Client: The target is an addiction module toxin from Campylobacterales: MDSPKYELETSSRFEKQYKKLSQAQKLQAKSLINRLLYDLPLEPKHKDHKLIGNYSGYRECHIMPDLLLVYKKDKEALLLSCIRIGSHSELFKK

My starting nanobody is: QVQLVESGGGLVQPGGSLRLSCAASGFTFSNYFMTWVRQAPGKGPEWIADISGSLTIIRDDSTKGRFTISRDNAKNTLYLQMTSLKPEDTALYYCTAREDTDNIKGQGFAYRGPGTQVTVSS

Computed backbone of the complex, before any changes:
């Protein structure tokens, strides 16, 4: 039985944010994260791109128009690290 | 022991239809969201669709309108109804299973079947 290319790793903040999502949002997140675990390409609508500044080394994509995922693929360790999930205002406000 | 076994593939002419099945055992089927994926020779895998244990379909791909995902939780079986098949649909089709829980870190190991070959040719 084949495993996904990456193993999932999550931060405590990601887990807290994920639990607050609606069921529809959780299912969309699982679908996109599973695509990342199998190293499948994302679609143009996901607006996947590198982050700078405090999130240098991480990427951001849109699971839904206002549901963002901050993640990193470690190709050497084969880890997908998901560190933040939520709306734009929730992720980038202090 | 977890098992996923796909069936229903074969050779079909362009414009034809096939219904793929994925028979599941060794886990509580209704607790898992299920996925169809395909992979053509020399290409990366392509996501087709997901369906949750509560029958919510989650996905967005180029095969909308031609492919319909469904499941029968009483029979532990996932389905993919394929219509208007084209030569570019030629691929190995396989299903995956991942636990459908609120705790994403606590999700179990994702399971994948060996696949069934679909060949669309004149």
């Amino acid at each position: 039985m084949d495993s996904p290319k990456y193993e999932l790793e999550t931060s405590s903040r990601f887990e807290k944010q994920y639990k607050k999502l609606s069921q529809a949002q959780k299912l969309q997140a699982k679908s996109l994260i599973n695509r990342l675990l199998y190293d499948l390409p994302l679609e143009p609508k996901h607006k996947d791109h590198k982050l700078i500044g405090n999130y240098s080394g991480y990427r951001e994509c849109h699971i839904m128009p206002d549901l963002l995922l901050v993640y990193k693929k470690d190709k050497e360790a084969l880890l997908l690290s998901c560190i933040r999930i939520g709306s734009h205002s929730e992720l980038f406000k202090k | 022991q977890v098992q996923l076994v796909e069936s229903g593939g074969g050779l079909v002419q362009p414009g034809g239809s096939l219904r793929l099945s994925c028979a599941a055992s060794g886990f509580t089927f209704s607790n898992y969201f299920m996925t169809w994926v395909r992979q053509a020779p020399g290409k990366g895998p392509e996501w087709i669709a997901d369906i949750s244990g509560s029958l919510t379909i989650i996905r967005d791909d180029s095969t909308k309108g031609r492919f319909t995902i469904s499941r029968d939780n009483a029979k532990n079986t996932l389905y993919l109804q394929m219509t208007s098949l084209k030569p570019e649909d030629t691929a190995l089709y396989y299903c995956t299973a991942r636990e459908d829980t609120d705790n994403i870190k606590g999700q179990g190991f994702a399971y994948r079947g060996p696949g069934t070959q679909v060949t669309v040719s004149s």

Where does it sit?

Consultant: Mainly along the toxin helix carrying Leu27, Lys30, Ser31 and Asn34, with CDR3 also reaching the toxin's Phe14, Tyr18 and N-terminus. Numbering is sequential along each chain, with no antibody scheme. Every structure and change in binding here is predicted, not measured. Each variant builds on the best design so far, the template.

Client: What does Phe109→Pro in CDR3 do?

Consultant: Predicted binding is essentially unchanged. The ring's contact with target Met1 disappears while binder Ala110 gains one with target Tyr38, perhaps an even trade. The starting design remains the template.

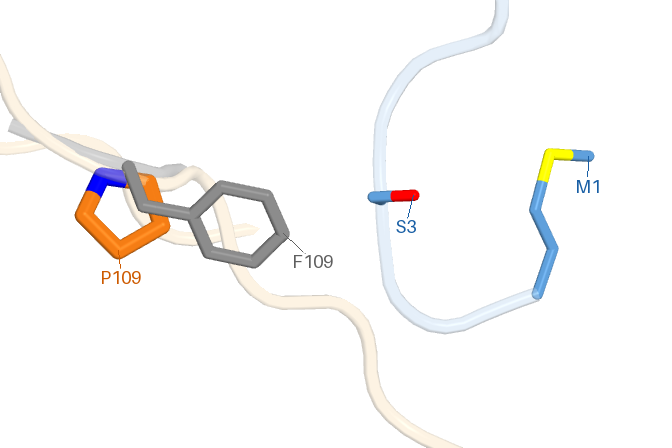
Phe109→Pro, with the old side chain gray, the new one orange, and target Met1 and Ser3 blue. The close-ups each come from a single predicted structure, whose polar contacts are dashed; only those that persist from model to model count as bonds in the text.

Client: And Leu55→Gly with Thr56→Ser, in CDR2?

Consultant: This variant is predicted to bind more tightly and becomes the template. Position 55 has no lasting contact either way. Binder residues 52 and 56 ease off target Leu27, while binder Ala110 meets target Tyr38. These contacts don't clearly explain the gain, and neither substitution can take sole credit.

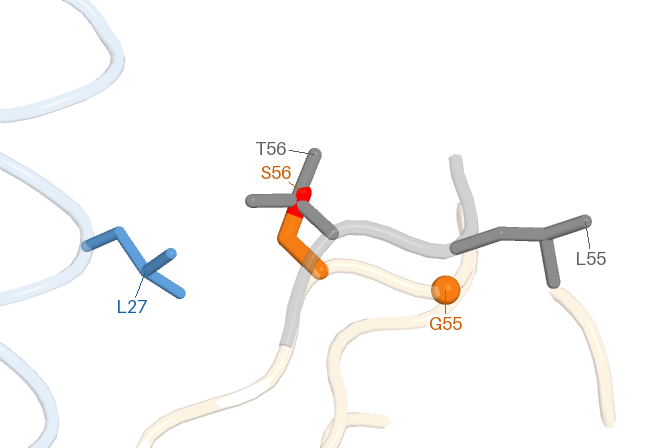
Leu55→Gly and Thr56→Ser with target Leu27.

Client: What about Thr35→Val in CDR1?

Consultant: It is predicted to bind more weakly. Both side chains only graze target Asn34, but nearby binder Phe33 loses target Leu27. Threonine's hydroxyl may help position its neighbours, and Thr35 stays.

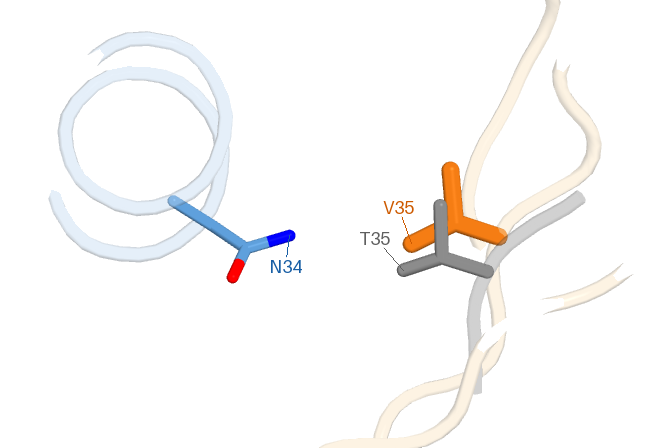
Thr35→Val with target Asn34.

Client: Thr35→Asn together with Ile58→Ser in CDR2?

Consultant: The pair is predicted to bind far more weakly and is dropped. Ile58 normally rests against target Leu27 and Gln28, but this variant cannot be placed reliably, so there are no new contacts to interpret.

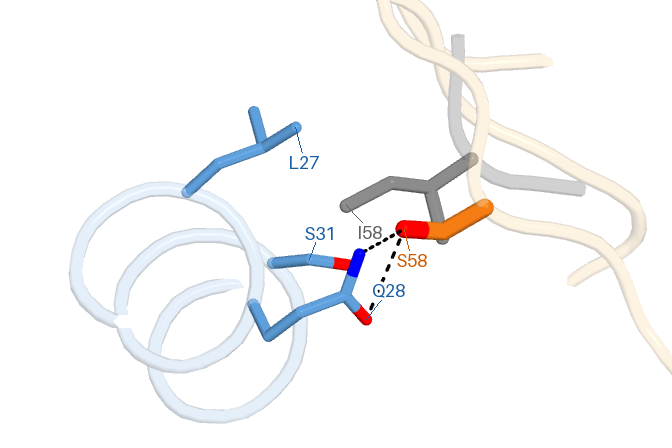
Ile58→Ser with target Leu27, Gln28 and Ser31.

Client: How does Phe109→Leu fare?

Consultant: Predicted binding is about the same, so the template stands. Neither side chain holds the target steadily. Binder Tyr111 picks up target Met1 as binder Ala110 releases target Tyr38.

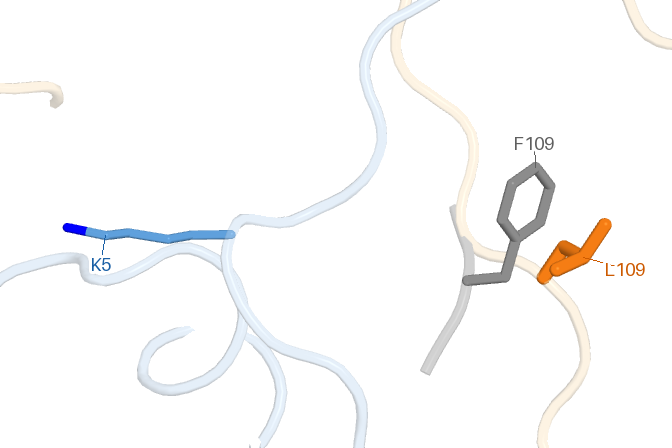
Phe109→Leu with target Lys5.

Client: And Ile58→Ala with Phe109→Tyr?

Consultant: That variant is predicted to bind more weakly and is set aside. Alanine still reaches target Leu27 but loses Gln28, and tyrosine merely brushes target Ser3. Binder Lys105 also leaves target Glu15. Reduced packing at 58 may contribute, though the substitutions aren't separated.

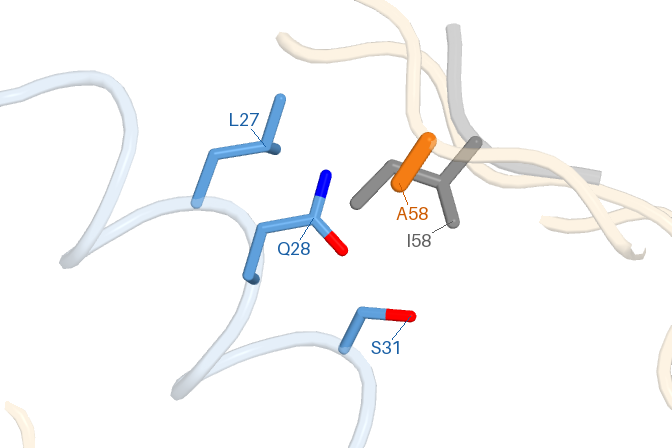
Ile58→Ala with target Leu27, Gln28 and Ser31.

Client: What happens with Asp50→Tyr in CDR2?

Consultant: Predicted binding weakens, so Asp50 stays. Its hydrogen bond to target Ser31 gives way to ring contacts with Leu27 and Ser31, and binder Thr101 loses its backbone hydrogen bond to target Lys30. The added surface apparently cannot repay those polar bonds.

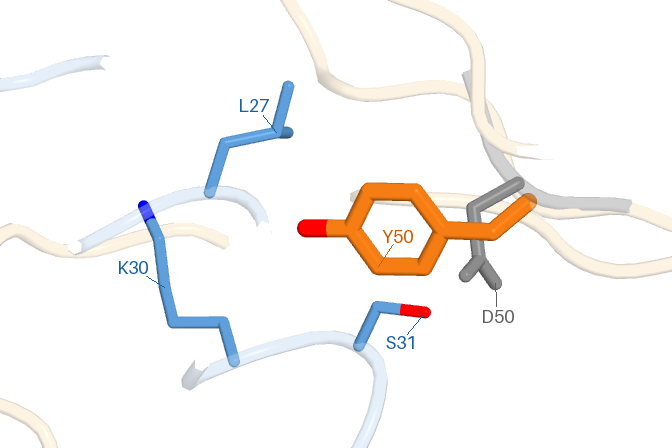
Asp50→Tyr with target Leu27, Lys30 and Ser31.

Client: Phe33→Ile in CDR1, with Gln107→Leu in CDR3?

Consultant: The nanobody is predicted to bind more tightly, and both join the template. Glutamine only skims target Leu8 and Lys30, whereas leucine nestles against target Lys30, Ile33 and Leu37. The binder's own residue 33 goes from lying against target Leu27 and Ser31 to grazing Leu27 and Lys30. Covering a hydrophobic patch with leucine plausibly helps, but neither substitution is isolated.

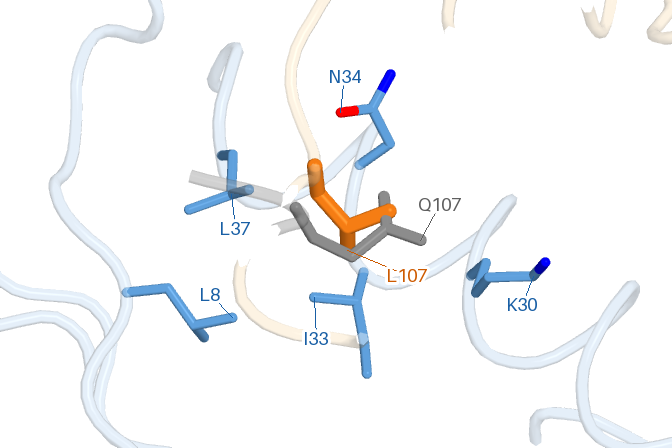
Gln107→Leu with target Leu8, Lys30, Ile33, Asn34 and Leu37.

Client: What does Phe109→Pro do on this template?

Consultant: Here it is predicted to bind more tightly, and proline is carried forward. Phenylalanine just brushes target Tyr38, while proline settles against target Met1, and binder Leu107 adds target Asn34. Proline restricts the backbone, which may suit the loop now that it holds Leu107. A previously neutral substitution can matter once its surroundings change.

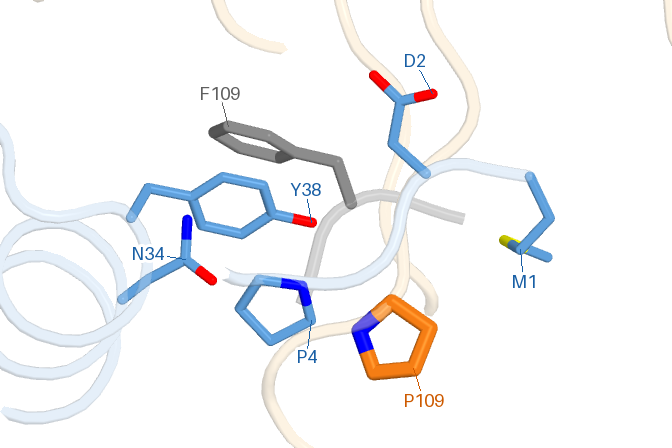
Phe109→Pro with target Met1, Asp2, Pro4, Asn34 and Tyr38.

Client: How about Ser56→Thr with Leu107→Phe?

Consultant: Predicted binding is far weaker, and neither is kept. Threonine leans more fully on target Leu27. Phenylalanine reaches target Leu8 but gives up Ile33 and Asn34. Binder Lys105 loses its salt bridge to target Glu15, and binder Gly108 its backbone hydrogen bond to target Tyr38. The ring may displace CDR3, although threonine could share the blame.

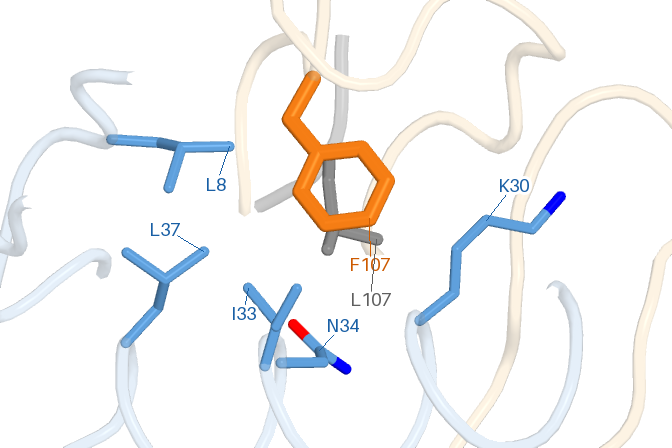
Leu107→Phe with target Leu8, Lys30, Ile33, Asn34 and Leu37.

Client: And Gly108→Leu with Ala110→Gly, both in CDR3?

Consultant: This variant is predicted to bind far more weakly and is discarded. Backbone hydrogen bonds from Gly108 to target Tyr38 and from Ala110 to target Asp2 vanish. The new leucine meets target Leu8, the new glycine skims Tyr38, and binder Leu107 loses target Asn34 and Leu37. Glycine allows unusual backbone angles, so moving it probably reshapes the loop.

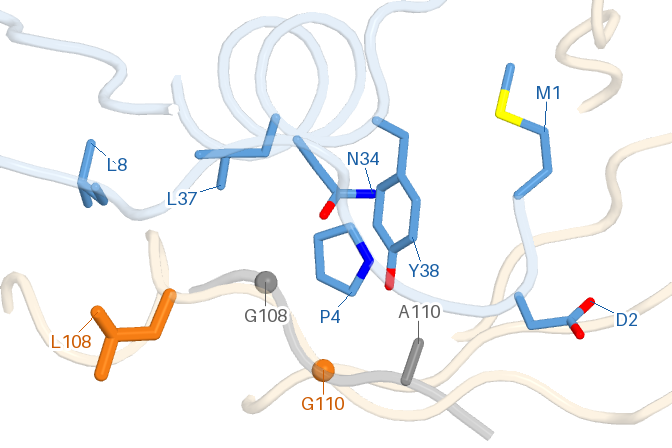
Gly108→Leu and Ala110→Gly with target residues including Asp2, Leu8 and Tyr38.

Client: What of Ser56→Arg?

Consultant: It is predicted to bind more weakly, so serine stays. Arginine makes fuller contact with target Leu27, so lost contact isn't the explanation. A long, charged side chain may be a poor partner for that leucine.

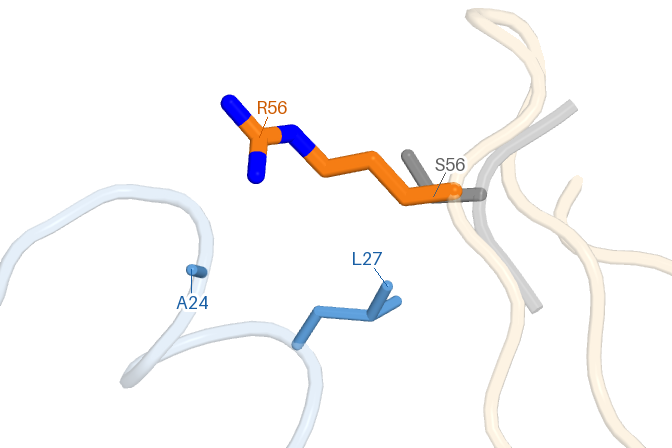
Ser56→Arg with target Ala24 and Leu27.

Client: Arg98→Gly in CDR3?

Consultant: With glycine, the nanobody is predicted to bind far more weakly. Arginine's contact with target Asn34 goes, and binder Leu107, Gly108 and Pro109 lose target Leu37, Tyr38 and Met1, respectively. Arg98 seems to brace the whole loop, and it is retained.

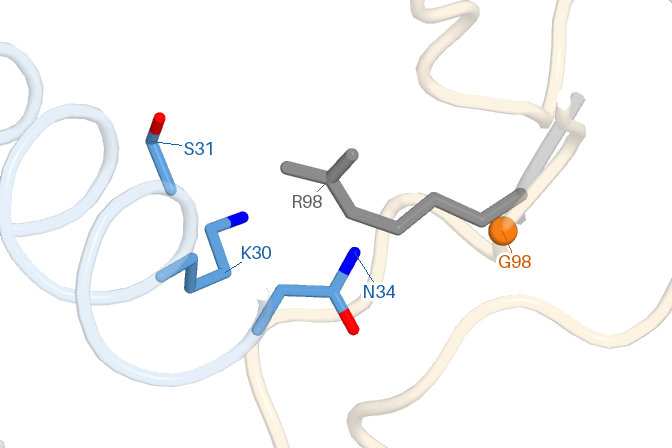
Arg98→Gly with target Lys30, Ser31 and Asn34.

Client: What about Ser56→Trp with Asp100→Gln in CDR3?

Consultant: Predicted binding is much weaker, leaving the template unchanged. No dependable arrangement of the complex emerges. Neutral glutamine cannot reproduce Asp100's salt bridge with target Lys30, and tryptophan might crowd target Leu27, but either explanation is conjecture.

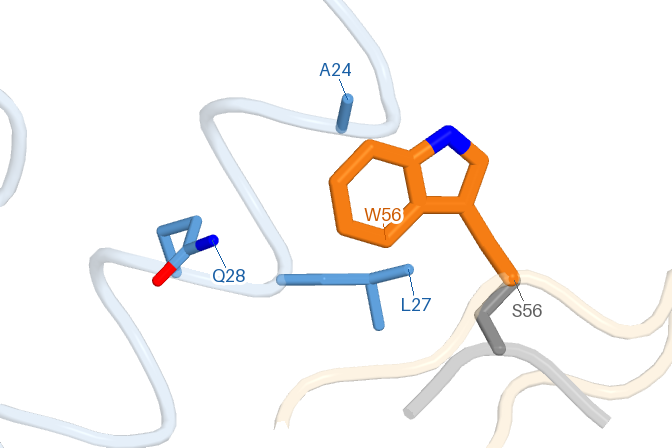
Ser56→Trp with target Ala24, Leu27 and Gln28.

Client: And Arg59→Tyr in CDR2?

Consultant: The variant is predicted to bind far more weakly, so Arg59 remains. Arginine lightly touches target Glu43 and Lys45, and tyrosine only Lys45. Contacts are even gained elsewhere, so they explain little. Perhaps the positive charge eases repulsion between binder Asp60 and target Glu43.

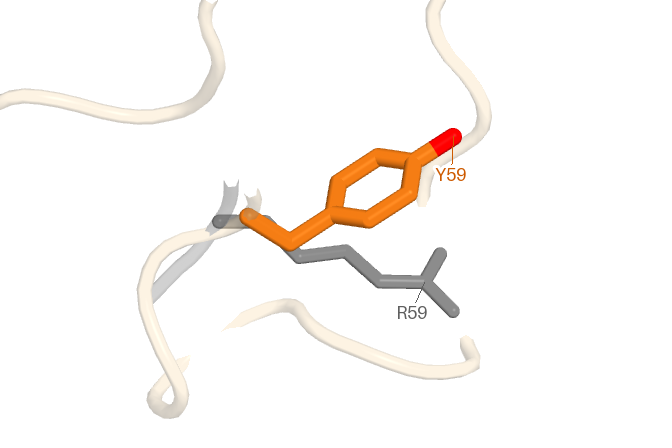
Arg59→Tyr, with no target residue near enough to draw.

Client: How does Tyr111→Leu in CDR3 turn out?

Consultant: It is predicted to bind much more weakly and isn't adopted. Tyrosine lies against target Met1, which leucine hardly reaches. Binder Ala110 swaps its backbone hydrogen bond with target Asp2 for one to Tyr38, and binder Leu107 loses target Asn34. The broad ring likely helps hold the toxin's N-terminus against CDR3.

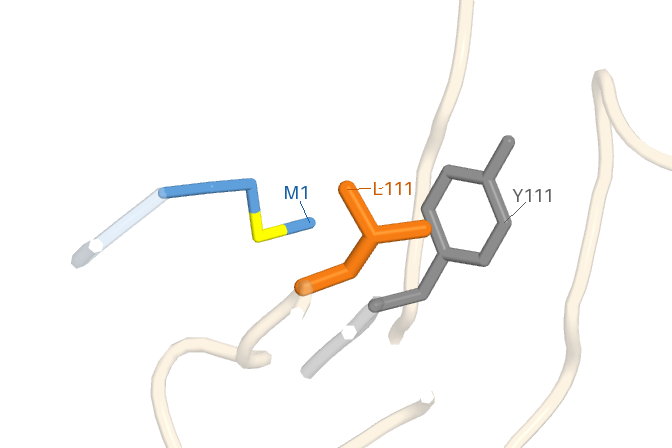
Tyr111→Leu with target Met1.

Client: Ile58→Val with Pro109→Asn?

Consultant: Together they give far weaker predicted binding, and the template stands. Valine keeps target Leu27 and Gln28 and adds Ser31, asparagine keeps target Met1, and binder Gly108 gains a backbone hydrogen bond to target Asn34. The contacts don't account for the drop.

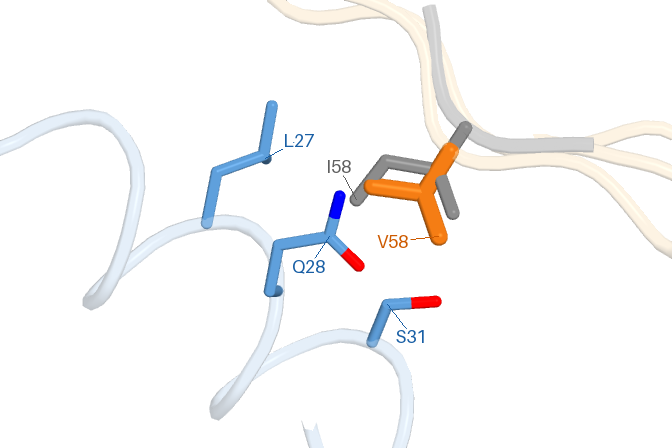
Ile58→Val with target Leu27, Gln28 and Ser31.

Client: Which design is best overall?

Consultant: The one carrying Phe33→Ile, Leu55→Gly, Thr56→Ser, Gln107→Leu and Phe109→Pro. It is predicted to bind far more tightly than the start, with a confidently modelled interface: QVQLVESGGGLVQPGGSLRLSCAASGFTFSNYIMTWVRQAPGKGPEWIADISGSGSIIRDDSTKGRFTISRDNAKNTLYLQMTSLKPEDTALYYCTAREDTDNIKGLGPAYRGPGTQVTVSS

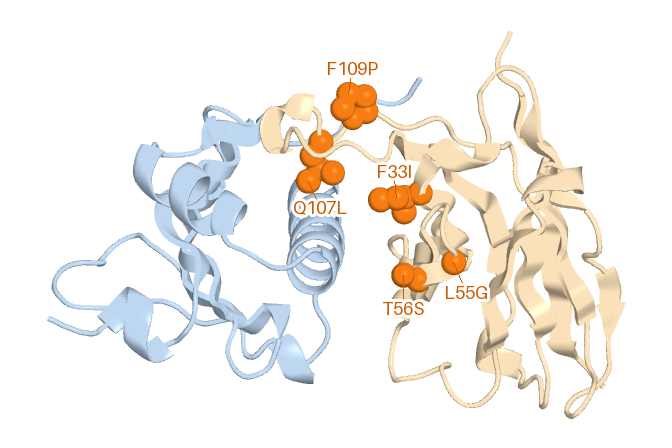
The final complex, with the target pale blue, the binder pale orange, and side chains that differ from the start as orange spheres.

Client: So what does this target want from a binder?

Consultant: The predictions favor hydrophobic CDR3 side chains that fit closely: Ile104 against target Phe14 and Tyr18, Leu107 against target Ile33 and Leu37, and Pro109 and aromatic Tyr111 against target Met1. Arg98 appears to support that loop, while Gly108 and Ala110 make backbone hydrogen bonds to target Tyr38 and Asp2.

They also favor matched polar partners: binder Asp50 with target Ser31, and salt bridges from binder Asp100, Lys105 and framework Asp61 to target Lys30, Glu15 and Lys45, respectively. Elsewhere in the binder, they prefer Thr35, Arg59, Ile58 beside target Leu27, and a small residue at 56.

They argue against replacing Asp50 with tyrosine, removing either of those arginines or losing Tyr111's ring. From paired substitutions only, they also caution against extra bulk at 107 or 108. More contact alone does not ensure tighter predicted binding, especially when it costs hydrogen bonds or salt bridges.